User: The target is the DNA-binding transcriptional regulator BolA from a Porticoccaceae bacterium.

Target sequence: MKEPVKNKIVERLTEEFNPDFLEVINESSSHSVPLGSESHFKVILVSESFVGLNLVQRHRRVYSALSHEMENQIHALTMQTLAPKEWEDQGLKIHNSPVCLSEKV

Starting binder sequence: DEEELLDFLDEAMNAGVSAEEIIEEIIKIIIQLIKQAGADASHFLKKIRKVIKNASNLEEILEQLIDILFQLLFIIRRRRRRRRRRRRRRQ

This is the structural model for those sequences.
Amino acid sequence: MKEPVKNKIVERLTEEFNPDFLEVINESSSHSVPLGSESHFKVILVSESFVGLNLVQRHRRVYSALSHEMENQIHALTMQTLAPKEWEDQGLKIHNSPVCLSEKV
Amino acid sequence: DEEELLDFLDEAMNAGVSAEEIIEEIIKIIIQLIKQAGADASHFLKKIRKVIKNASNLEEILEQLIDILFQLLFIIRRRRRRRRRRRRRRQ
Repeated sequence: MKEPVKNKIVERLTEEFNPDFLEVINESSSHSVPLGSESHFKVILVSESFVGLNLVQRHRRVYSALSHEMENQIHALTMQTLAPKEWEDQGLKIHNSPVCLSEKV
Repeated sequence: DEEELLDFLDEAMNAGVSAEEIIEEIIKIIIQLIKQAGADASHFLKKIRKVIKNASNLEEILEQLIDILFQLLFIIRRRRRRRRRRRRRRQ
């Protein structure tokens, strides 16, 4: 299946941040939306661009880079933004779980 | 406004205000935004409680609360844009 919104998010974030690691997860199926929807995303983004930036600054840059998609297609975006050193210090842990596609909170 | 709010938090982080103090301030702000956003945002109270309960340290709490803050601001901004588009189509 095609994933045009996911692919656009990958393209935009790759262009803007040249990341060491990027994962874009479509989480729409864990919400009451039609099958095949692309409205809810989680992003894990590791980039040298985040060195020296606090969390507010990092989030602002990601939202800015995706501003077109946020206006038109995306309803919710969650993100984890890391500098490469921070990612190494976490032991390369990704906050994934078999049920992270559903809202358990 | 939203940009002033984010500037405030940005400046606090750059000034070396402790994670604990910033967390306290963010929680107050999030609660105000939930009230402003109404029913669309009511589930964020549960998310905040789970963040505080489940996180391993203050830095993890801060990261997740910042993420919730941006989600709330996005909901509010998106509602304003939809209201403006409806008014223009009606003329």

Advisor: All structures and binding effects here are predictions from modeling, not measurements.

User: The first trial mutates the binder with D10N, K46W and I66V. On the target, D10 in helix 1 contacts N54, V56 and Q57 and salt-bridges R60, while I66 in helix 4 meets L55 and H59. K46 has no steady contact. Does this compromise recognition?

Advisor: Yes, predicted recognition suffers. Neutral N10 keeps hydrogen bonds to target N54 and Q57 but loses V56 and R60. V66 adds V56, and W46 stays uninvolved. No single cause stands out, and the starting design remains the template, the best so far.

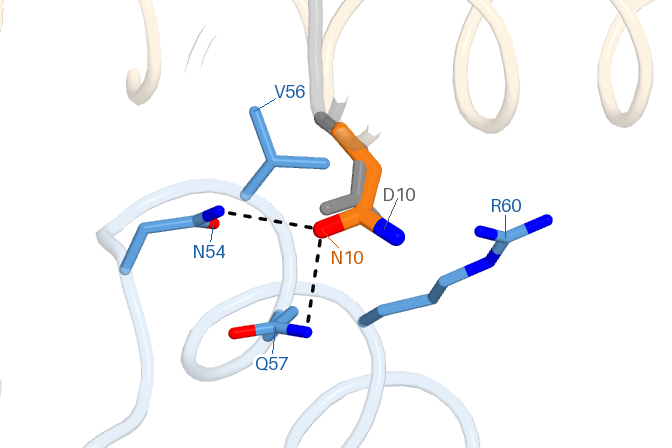
D10N beside N54, V56, Q57 and R60, with the old side chain gray, the new one orange and target residues blue. Throughout, dashed lines are the polar contacts of just the one model drawn; a bond that most other predictions lack is treated as absent in the text.

User: L6 rests on target V56 and R60, D7 pairs with R60, K47 is free, and R81 touches target E71. How would L6E, D7L, K47L and R81F change engagement?

Advisor: Predicted engagement weakens greatly, and the pose shifts. E6 reaches target Q57 and R60, and L47 meets P98, but L7 and F81 find no steady partner. Binder D10 also loses its salt bridge, so the acids around R60 may be less well placed.

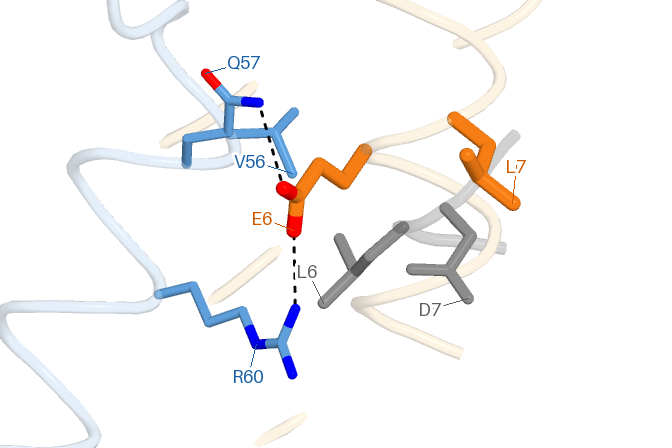
L6E and D7L near target V56, Q57 and R60, with the old binder laid onto the new pose.

User: What's the outcome of D10S, F70I and Q71N? D10 bridges to target R60, F70 covers V56, H59, R60 and Y63, and Q71 touches T78.

Advisor: A predicted improvement, and this becomes the template. S10 gives up R60 but hydrogen-bonds to target N54, while I70 touches only Y63. N71 bonds to Y63 and the L77 backbone, and binder E63 gains H59 and Q80. Smaller side chains may let helix 4 settle against the target's strand.

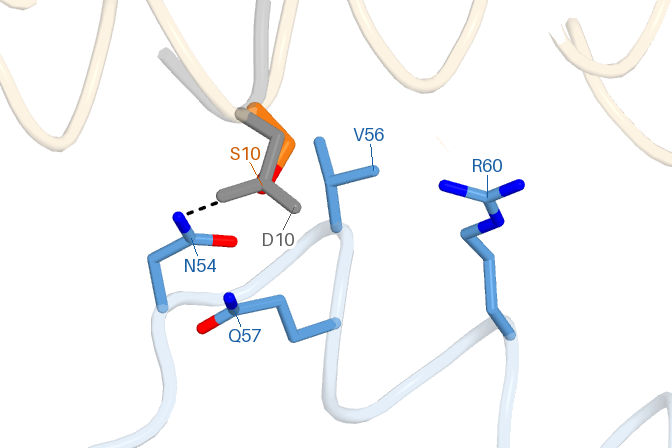
D10S beside target N54, V56, Q57 and R60.

User: L6 now touches target R60, S10 bonds to N54, and E63 bonds to H59 and T81. Which way would L6I, S10A and E63Y move binding?

Advisor: Sharply downward in the prediction, with no reliable pose. Alanine lacks serine's hydroxyl, and tyrosine may be too bulky for glutamate's place.

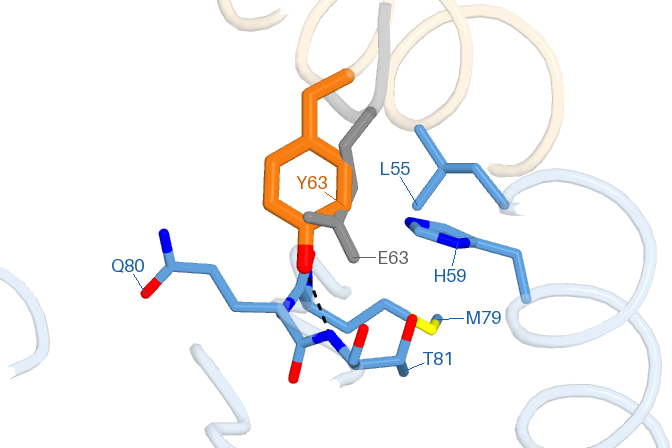
E63Y near target L55, H59, M79, Q80 and T81.

User: Like E63, D67 bonds to target H59, as well as Y63 and the M79 backbone. F74 lies against Y63 and M70. How do E63T, D67H and F74I affect the favorability of binding?

Advisor: Computed favorability drops steeply, and the binder's placement is uncertain. Removing both acids probably dismantles the hydrogen bonding around target H59.

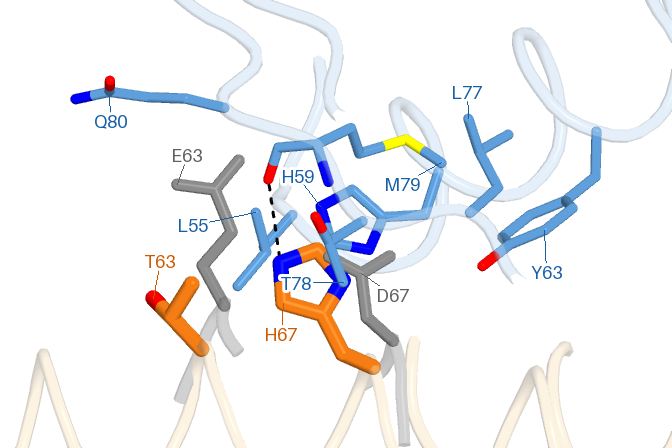
D67H and E63T near target H59, Y63 and M79.

User: Report the expected outcome of E3D, M13Q, L62R and E63Y. E3 pairs with target R60, M13 touches N54 and V56, and L62 and E63 touch L55.

Advisor: Likely far below the template, without a dependable pose. Polar replacements may suit the greasy L55 and V56 poorly, and E63 is lost too.

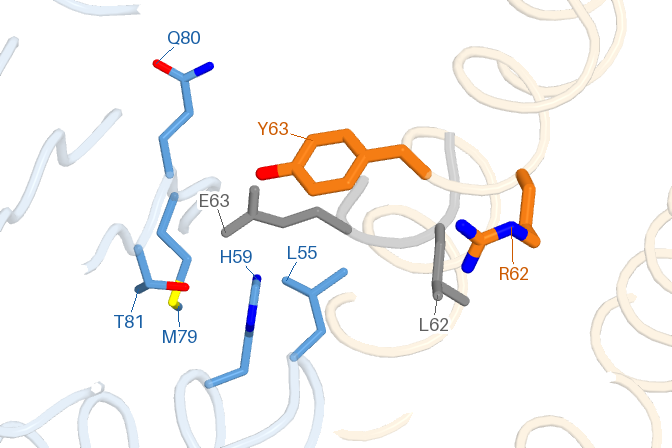
E63Y and L62R near target L55, H59 and T81.

User: D7 pairs with target R60, N14 bonds to N54, and R78 bonds to the backbone of M70 and I74. Do D7Y, N14Q and R78T compromise recognition?

Advisor: Yes, severely in the model, which cannot place the binder confidently. Tyrosine cannot form the salt bridge, and threonine probably lacks arginine's reach.

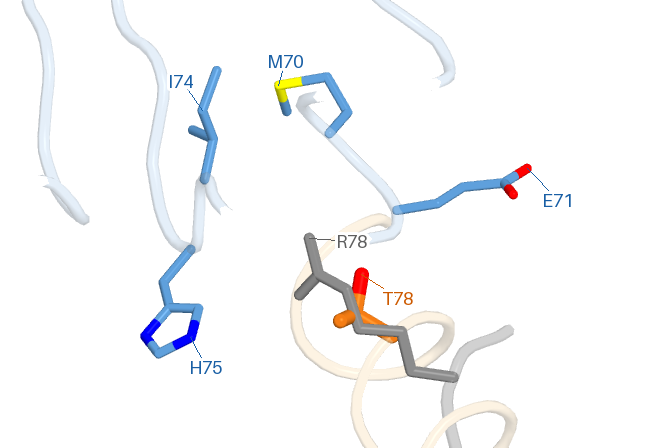
R78T near target M70, E71, I74 and H75.

User: How would E63S, D67S, N71V and R81G change engagement? Both acids bond to target H59, N71 bonds to Y63 and L77, and R81 pairs with E71.

Advisor: Modeled engagement is much weaker. Both serines still bond to target H59, but S63 loses Q80 and T81. V71 only packs against Y63, A76 and L77, and G81 loses the salt bridge. Bonding to H59 alone seems insufficient.

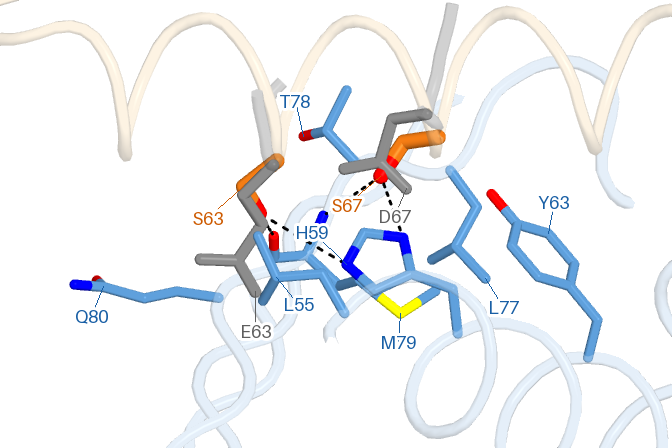
E63S and D67S near target H59, Y63 and M79.

User: What's the outcome of M13L, E63D and F74R? M13 touches target N54 and V56, E63 spans H59 to T81, and F74 meets Y63 and M70.

Advisor: A large predicted reduction. L13 keeps its partners, R74 keeps only target M70, and D63 only H59. Aspartate preserves the charge but appears too short to reach the strand.

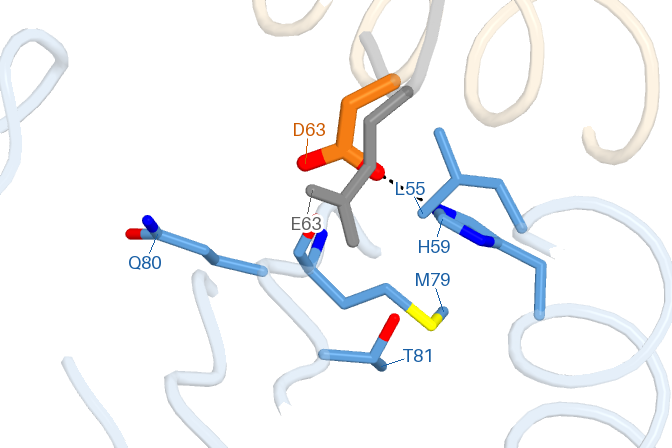
E63D near target L55, H59, Q80 and T81.

User: E3 pairs with target R60, I66 nestles against L55, V56 and H59, and F74 meets Y63 and M70. Where would E3K, I66R and F74Y move binding?

Advisor: Far downward, the prediction says, with no trustworthy pose. K3 may repel target R60, and R66 would put a charge against a hydrophobic patch.

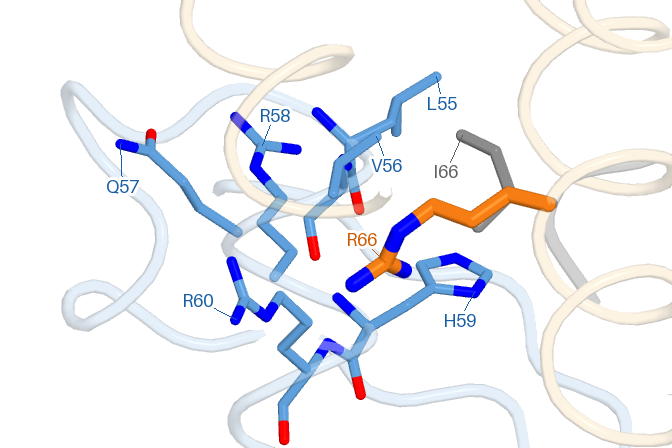
I66R near target L55, V56 and H59, with the variant laid onto the earlier design's pose.

User: S10 and N14 bond to target N54, and E63 to H59 and T81. How do S10Q, N14I and E63Q affect favorability?

Advisor: Predicted favorability falls heavily, and the pose is unresolved. Q10 may crowd target N54, I14 has no polar side chain, and Q63 keeps glutamate's length without its charge.

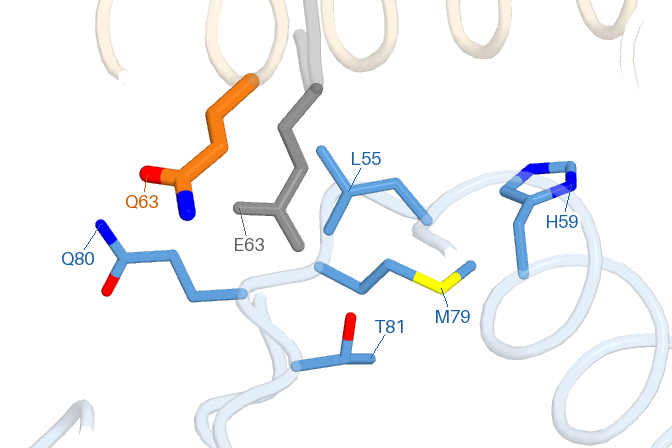
E63Q near target L55, H59, Q80 and T81.

User: Report the expected outcome of D7E, N71F, F74Y and R78W. The old residues contact target R60, Y63 and L77, Y63 and M70, and M70 and I74, respectively.

Advisor: Likely heavily impaired, with no clear docking position. Large rings at binder positions 71 and 78 probably cannot replace the hydrogen bonds to the target's backbone.

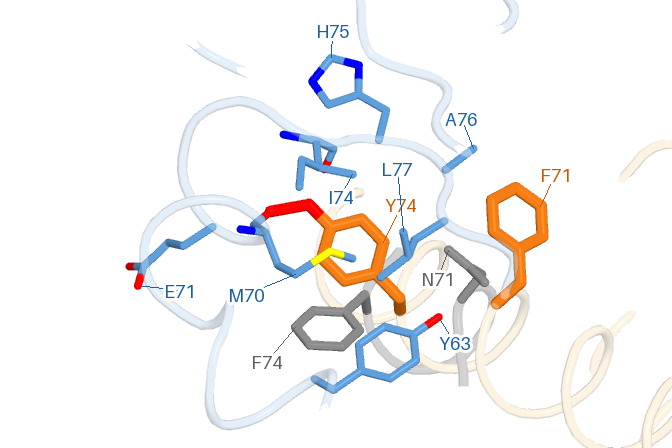
N71F and F74Y near target Y63, M70, E71 and L77.

User: Do M13L, E63V, I70M and F74W compromise recognition? M13 touches target N54 and V56, E63 bonds to H59 and T81, and I70 and F74 share Y63.

Advisor: Yes, predicted recognition declines. L13 keeps its contacts, binder M70 adds target H59 and R60, and W74 adds S67 and E71. However, V63 retains only L55, and binder D67 loses its bond to Y63. Extra packing apparently does not repay the lost hydrogen bonds.

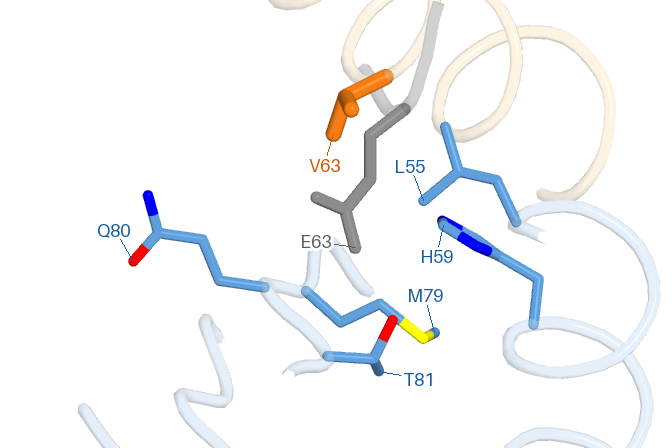
E63V near target L55, H59, Q80 and T81.

User: How would N14E, I66L, F74Y and R78Q change engagement? N14 bonds to target N54, I66 meets L55, V56 and H59, F74 meets Y63 and M70, and R78 bonds to nearby backbone.

Advisor: It is predicted to weaken substantially. E14 and L66 keep their partners, but Y74 moves to target E71, which Q78 only grazes. Losing R78's backbone bonds may contribute, as may binder D67's lost bond to Y63.

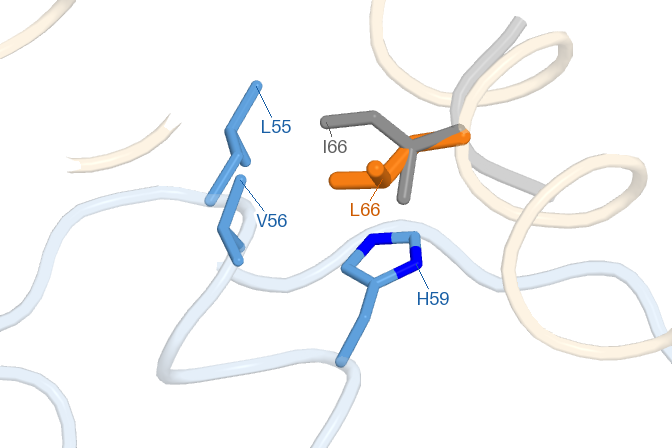
I66L beside target L55, V56 and H59.

User: E3 pairs with target R60, while E63 and D67 bond to H59 and the strand. What's the outcome of E3T, E63S and D67L?

Advisor: A steep computed reduction, without a credible pose. Each mutation removes an acid, and leucine's side chain offers target H59 no hydrogen bond.

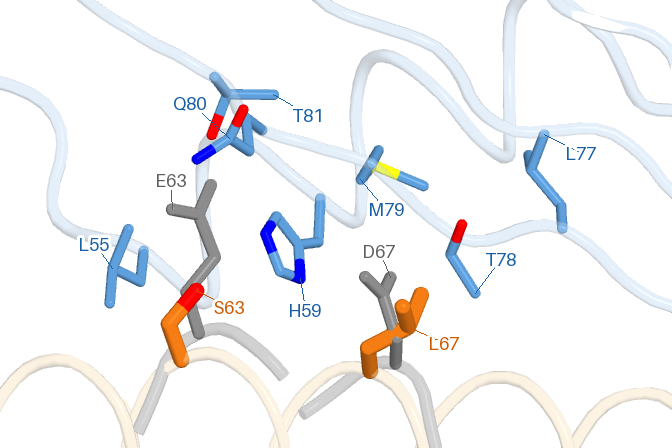
D67L and E63S near target H59, M79 and T81.

User: L6 touches target R60, I66 meets L55 and V56, D67 bonds to H59, and I70 touches Y63. Which way would L6A, I66E, D67V and I70M move binding?

Advisor: Strongly downward in the model, with placement in doubt. E66 and V67 reverse the chemistry, probably leaving a charge on a greasy patch and polar groups unpartnered.

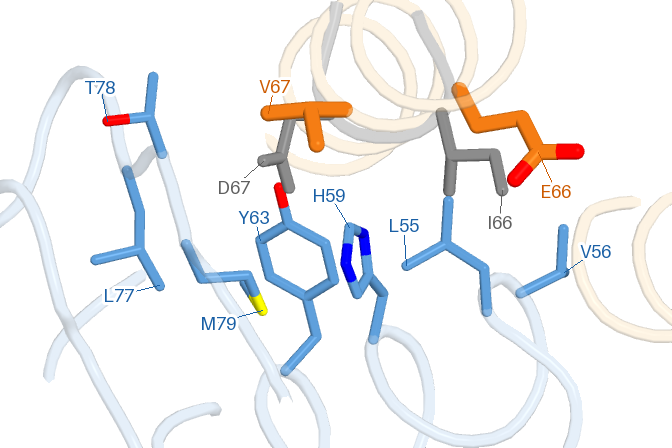
D67V and I66E near target L55, V56, H59 and Y63.

User: E3 and L6 contact target R60, while binder L9 and E59 just brush V56 and L55, respectively. How do E3V, L6V, L9E and E59W affect favorability?

Advisor: Expected favorability plunges, and no firm pose emerges. V3 cannot form a salt bridge, and E9 might disturb the binder's own packing.

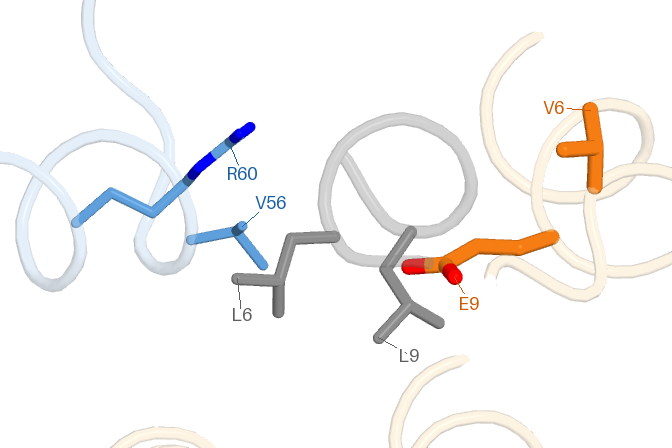
L6V and L9E near target V56 and R60, with the variant laid onto the earlier design's pose.

User: Report the expected outcome of L6R, L62M, R78M and R81F. The old residues contact target R60, L55, the M70 and I74 backbone, and E71, respectively.

Advisor: Likely much worse than the template, with an uncertain pose. R6 may repel target R60, while helix 4 loses its polar grip around M70 and E71.

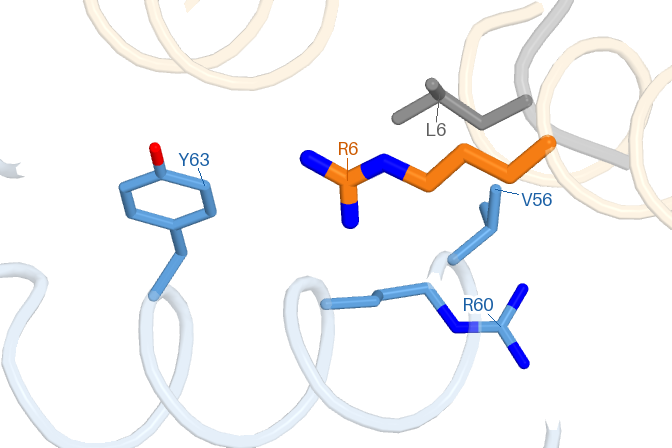
L6R near target V56, R60 and Y63.

User: Do M13L, N14D, A19Y and F74Y compromise recognition? M13 touches target N54 and V56, N14 bonds to N54, A19 in helix 2 is free, and F74 meets Y63 and M70.

Advisor: No, predicted recognition improves, making this the template. L13 and D14 keep their partners, Y19 has no steady contact, Y74 meets target M70 and E71, and binder S10 gains a bond to Q57. That bond may help, but no mutation can be credited alone, and L13 and Y74 also appeared in poorer variants.

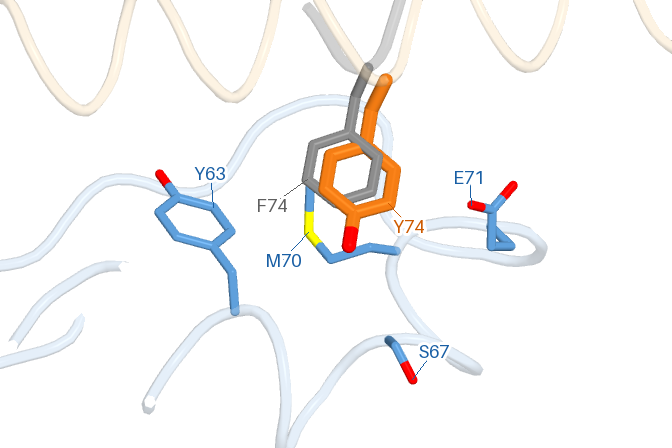
F74Y beside target Y63, S67, M70 and E71.

User: Which design is best overall, and what does this target want?

Advisor: The latest template, carrying D10S, M13L, N14D, A19Y, F70I, Q71N and F74Y, is predicted to bind far better than the start, with a confidently modeled interface.

Final sequence: DEEELLDFLSEALDAGVSYEEIIEEIIKIIIQLIKQAGADASHFLKKIRKVIKNASNLEEILEQLIDILINLLYIIRRRRRRRRRRRRRRQ

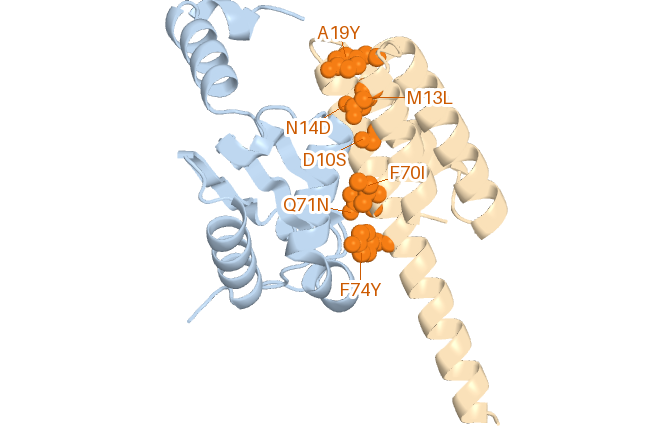
The final complex, with the target pale blue, the binder pale orange and changed side chains as orange spheres.

Mutations always came in groups, so individual preferences are inferences. On helix 4, the predictions favor E63 and D67 bonding to target H59 and the strand, with N71 bonding to Y63 and L77. They also favor an aromatic at 74 against target M70, and R78 and R81 reaching M70's backbone and E71.

On helix 1, they favor acidic E3 and D7 with L6 around target R60, and small, polar S10 with D14 at N54. Hydrophobic L13, L62 and I66 cover target L55 and V56, while I70 meets Y63.

They disfavor charges against that hydrophobic patch, positive residues near target R60, and replacing E63 or D67, since every trial that changed either fared worse.